The target, an amine oxidase from Actinomycetes or possibly one domain of it, has the sequence: MKTTVEWISVDERLPHDGAAVCAAVTGRYPPDEYDPEPGEGLEFWLVLPMYFRTVHPVEETGEIVENCFVDPDYVVRLPFGGESDETVTHWTALPCLPGTDVHQILGEGVRPALHAVRS

The starting minibinder, 93 residues long, is: SKRAERLEAEMLAREAEFRAVVAELYAKFPDVLAANGGLNPHVEFMPEAEGLSPAEREEFQALWRKYMGRFPAMKKAEFDYGVYTFVLAQKQQ

The target site combines strand residues, including Y29, L42, F44, L46, L48, Y74, V75 and E86, with loops bearing D32, E59, E60 and D73. Nothing here is measured: all structures and effects are predictions. Every mutation is in the binder.

The first round makes L7A in helix 1 and F79G in helix 3. The starting design has no reliable pose, so neither old residue has assignable contacts. The predicted binding call is a loss. The variant also lacks a pose, leaving the result unexplained.

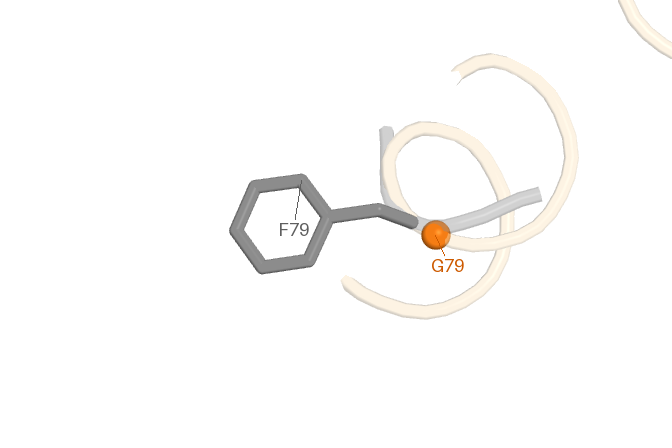
F79G, overlaid on the variant's model with no target residue near enough to draw; close-ups show old side chains in gray, new ones in orange and target residues in blue. These views use one predicted model apiece and draw its polar contacts as dashes; the text counts only contacts that most of the models share.

Round two tries M68R and K76M in helix 3, again without known contacts. Carrying them, the binder is predicted to be weaker than the starting design. No dependable pose emerges to suggest why.

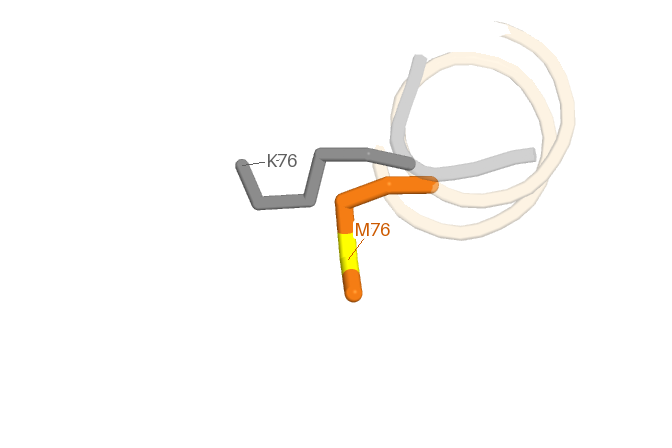
K76M, overlaid on the variant's model, with no target residue near enough to draw.

Round three makes F71W, D80T, V83I and V87A, all at helix 3 positions with no assigned partners. Once they are introduced, the modelled interaction strengthens, and all four are kept. A defined pose appears: W71 hydrogen-bonds to target D73, while T80 rests on target Y29, I83 on F44 and L46, and A87 on L42. An indole NH suits a carboxylate, and aliphatic groups suit nonpolar strands, but no mutation can be credited individually.

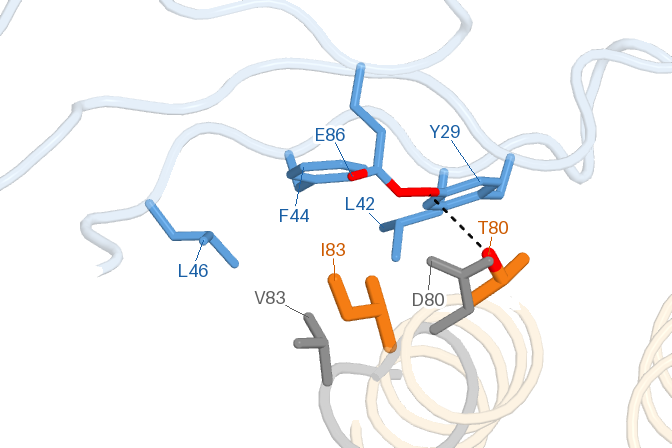
V83I and D80T with target Y29, L42, F44, L46 and E86.

Round four pairs R6A with I83Q. Binder R6 forms a salt bridge with target D35, and I83 lies against target F44 and L46. Compared with the best design so far, the computed outcome is a loss. The pose becomes uncertain, perhaps because a charge pair disappears or a polar amide meets a greasy surface.

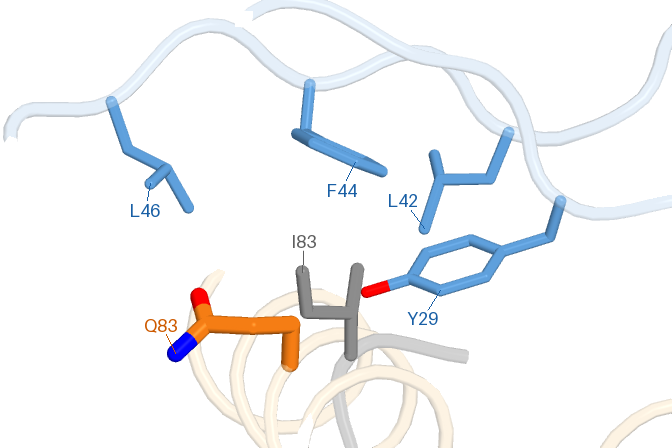
I83Q with target Y29, L42, F44 and L46.

Round five combines R6H, K66V, P72L and F79M. Besides R6's bridge, binder K66 grazes target E60, P72 sits on target Y74 and V75, and F79 nestles among target Y29, F44, L46, L48 and E86. The predicted call is a large loss, with no settled pose. Flexible methionine may fill the ring's place poorly, though it is only one of several suspects.

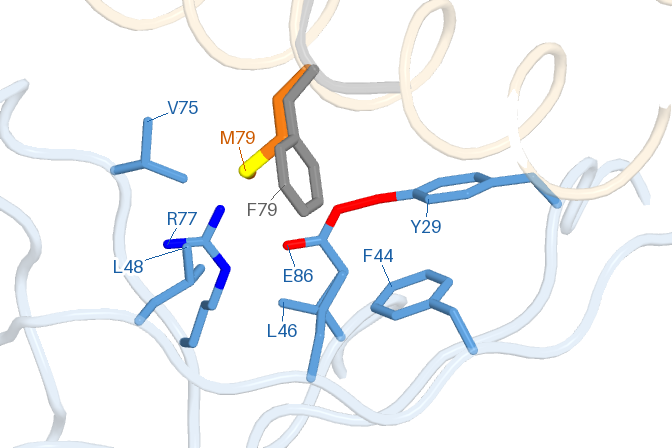
F79M, overlaid on the earlier pose, with target Y29, F44, L46, L48 and E86.

Round six brings S1G, R3H, E44Q and I83F. Binder S1 has no steady partner, whereas R3 touches target P30 and E40 and pairs with D35. Binder E44, in a loop, bridges to target R53 and touches Y74, and I83 covers target F44 and L46. This binder is expected to be weaker than the best design so far. Its placement is unresolved; lost charge pairs or crowding at position 83 could be responsible.

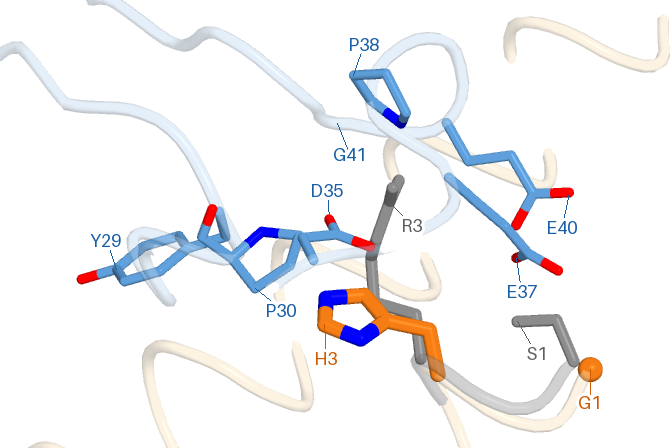
R3H and S1G, overlaid on the earlier pose, with target P30, D35 and E40.

Round seven makes P72S and F79E, replacing the binder's contacts with target Y74 and V75 and with the cluster around target L46. The modelled interaction weakens sharply, and no clear pose survives. Burying a carboxylate among hydrophobic residues near target E86 would be costly, and serine offers less nonpolar surface than proline.

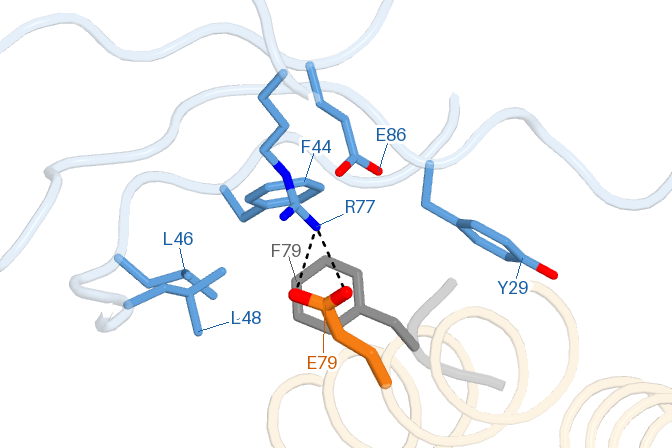
F79E with target Y29, F44, L46, L48, R77 and E86.

Round eight tests R6Y and F79H, at the bridge to target D35 and the same cluster. The computed outcome is a loss, without a reliable pose. Tyrosine lacks arginine's charge, and histidine, although aromatic, may be too small and polar to replace phenylalanine.

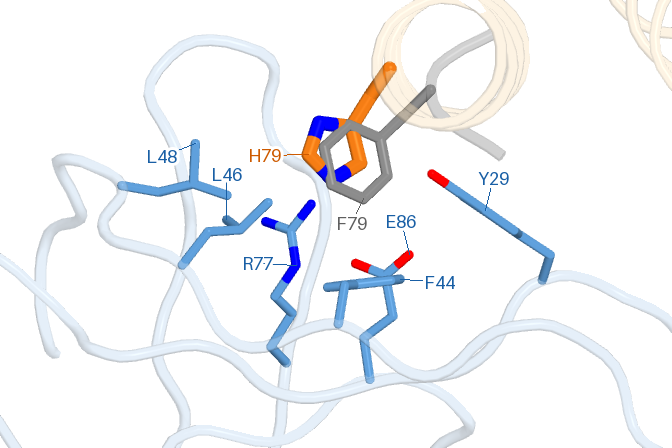
F79H with target Y29, F44, L46, L48, R77 and E86.

Round nine makes V43L and K76Y. Binder V43, in the loop, brushes target Y74, while K76 lies along target V75 and pairs with D85. The predicted call is a large loss, and the binder cannot be placed with confidence. Lysine supplies both a slender nonpolar stem and a charge, a combination tyrosine probably cannot mimic, though V43L may contribute.

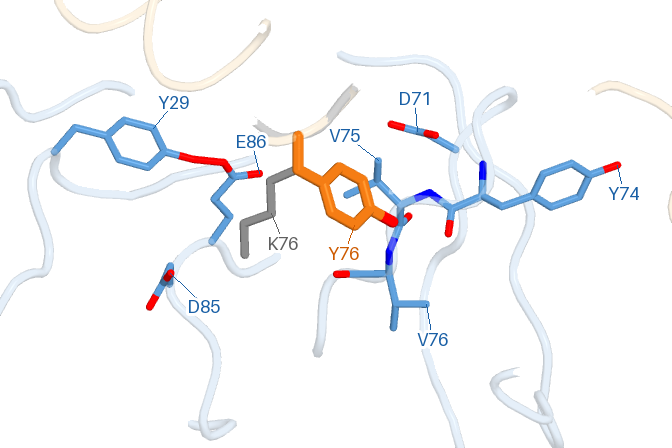
K76Y, overlaid on the earlier pose, with target V75, D85 and E86.

Round ten combines R3M, H42L, G69Y and Y84L. Binder R3 holds target P30, D35 and E40, and binder H42 hydrogen-bonds to target P72's backbone and to Y74. Binder G69 skims target E60, and Y84 touches target L42. The resulting binder is predicted to be much weaker, with no trustworthy pose. Lost polar side chains and added bulk at position 69 are plausible causes.

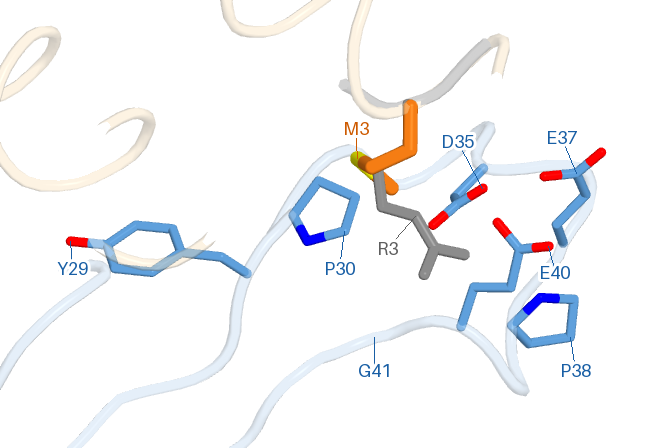
R3M, overlaid on the earlier pose, with target P30, D35 and E40.

Round eleven makes E44R and Y84V, where binder E44 pairs with target R53 and touches Y74, and Y84 rests on target L42. The modelled interaction strengthens greatly, and both mutations are kept. R44 still touches target Y74 but now bridges to E59, while V84 meets target Y29. Binder K66 settles against target E60 and T80 hydrogen-bonds to E86, although R3 loses target P30 and D35. A positive charge may suit the acidic loop, or the smaller valine may let helix 3 seat better.

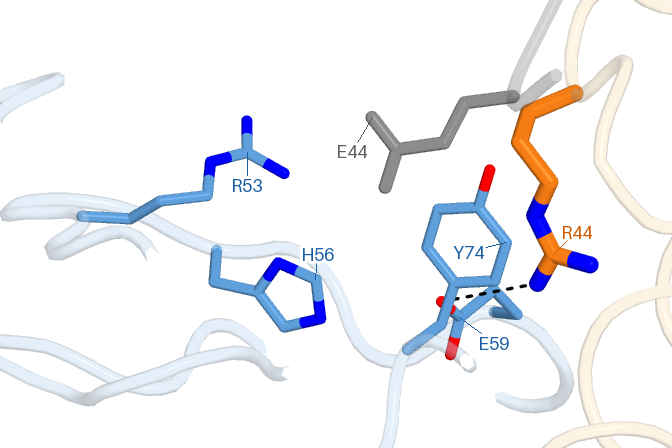
E44R with target R53, H56, E59 and Y74.

Round twelve tries R44G, K66R, M68K and T80D. Binder R44 and M68 contact target E59, K66 touches E60, and T80 engages Y29 and E86. The computed outcome is a wash, so the best design so far stands. G44 and R66 make only glancing contacts, K68 stays on target E59, and D80 hydrogen-bonds to target Y29 while nearing the like-charged E86. Gains may offset losses, but R44's salt bridge appears dispensable in this combination.

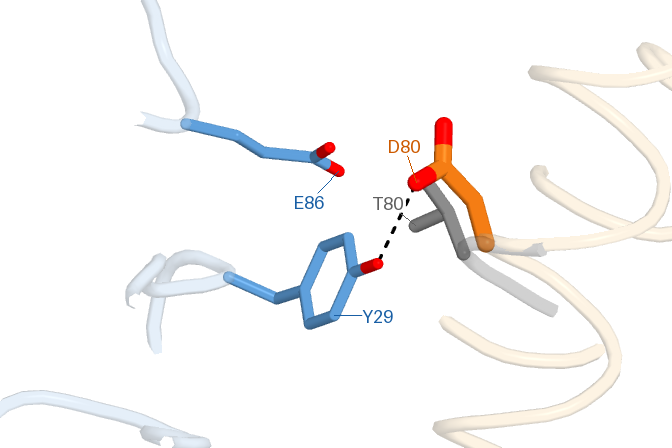
T80D with target Y29 and E86.

Round thirteen makes K66H, P72F, T80E and I83S. Binder K66 touches target E60, P72 meets Y74 and V75, T80 engages Y29 and E86, and I83 now lies on Y29 and F44. The predicted call is a large loss, and the pose dissolves. Phenylalanine may overfill proline's place, glutamate may repel target E86, and serine gives up hydrophobic surface.

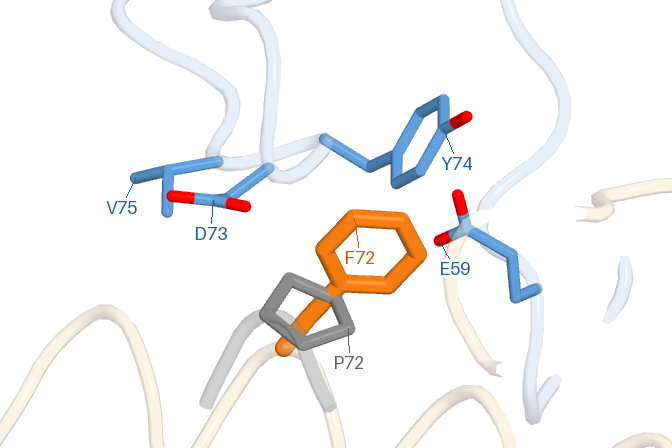
P72F, overlaid on the earlier pose, with target E59, D73, Y74 and V75.

Round fourteen pairs K75E with F79M. Binder K75 leans on target D73, and F79 on target F44, L46, L48 and E86. This binder is expected to be far weaker than the best design so far, and it has no firm pose. Putting an acid beside an aspartate probably compounds the loss of the ring.

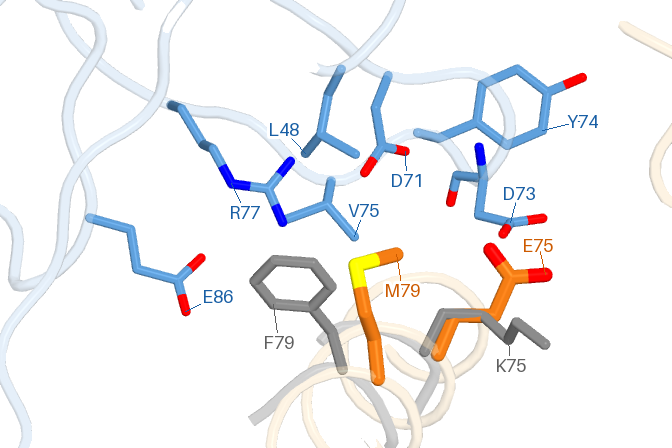
F79M and K75E, overlaid on the earlier pose, with target L48, D73 and E86.

Round fifteen makes V22E and T80D. Binder V22, in helix 1, has no steady target contact, while T80 touches target Y29 and hydrogen-bonds to E86. The modelled interaction strengthens, and both are kept, restoring the original aspartate. E22 stays clear of the target, and D80 hydrogen-bonds to target Y29 despite the nearby charge of E86. Binder R3 and H42 gain hydrogen bonds to target P30 and Y74 respectively, while K76 loses D85. These bonds may explain the gain, but an indirect effect of V22E remains possible.

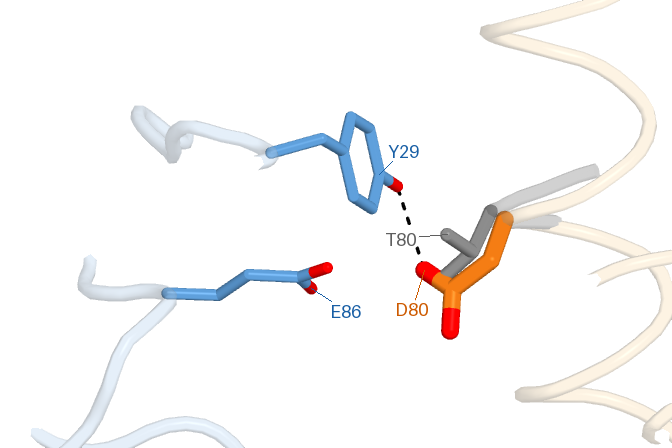
T80D beside target Y29 and E86.

Round sixteen makes K2R and D80E. Binder K2 lies on target D32 and Y34, bonding to D32 through its own backbone, and D80 hydrogen-bonds to target Y29. The computed outcome is a large loss. R2 and E80 still touch their partners, but both hydrogen bonds vanish, as does that between binder H42 and target Y74. The longer glutamate may keep the repulsion from target E86 without the compensating bond, although K2R could share responsibility.

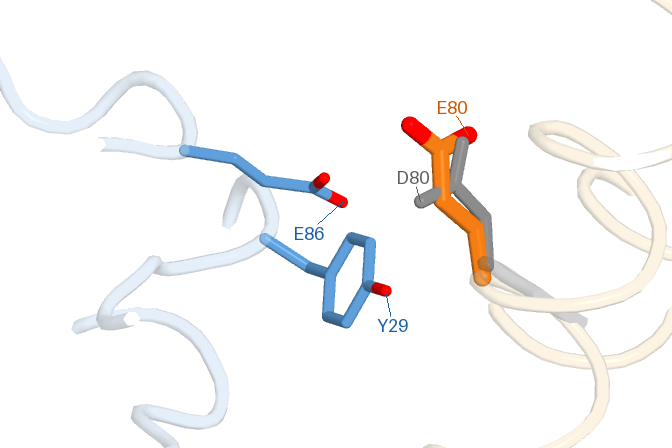
D80E with target Y29 and E86.

The best design overall comes from round fifteen. It differs from the start by V22E, E44R, F71W, V83I, Y84V and V87A, has a confidently modelled interface, and is predicted to bind far better: SKRAERLEAEMLAREAEFRAVEAELYAKFPDVLAANGGLNPHVRFMPEAEGLSPAEREEFQALWRKYMGRWPAMKKAEFDYGIVTFALAQKQQ

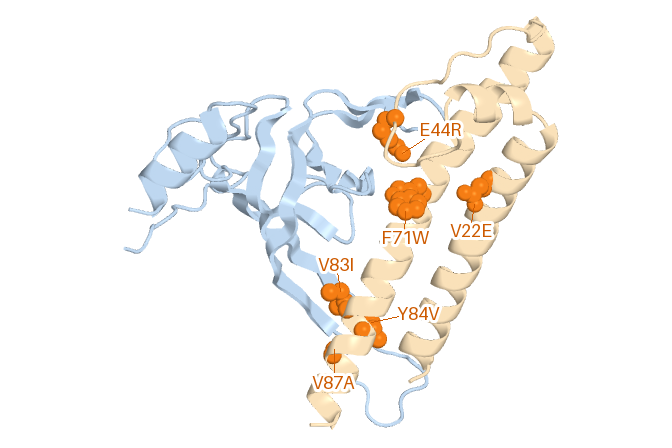
The final complex, with the target pale blue, the binder pale orange and side chains that differ from the start as orange spheres.

The predictions favor a hydrophobic centre on helix 3, with binder F79 over target F44, L46 and L48, and binder P72 against target Y74 and V75. Compact I83, V84 and A87 cover target Y29 and L42. Binder W71 and H42 supply hydrogen-bonding rings for target D73 and Y74, and a short aspartate at binder position 80 reaches target Y29.

Around this centre, they favor positive side chains facing the target's acids: binder K2, R3 and R6 at D32, R44 at E59, K66 and R70 at E60, K75 at D73, and K76 at E86. Because mutations always come in groups, individual preferences remain inferences. Still, the models argue against replacing binder F79 or P72, making position 83 polar or bulky, lengthening the acid at 80, or removing the positive charge at 3, 6, 75 or 76.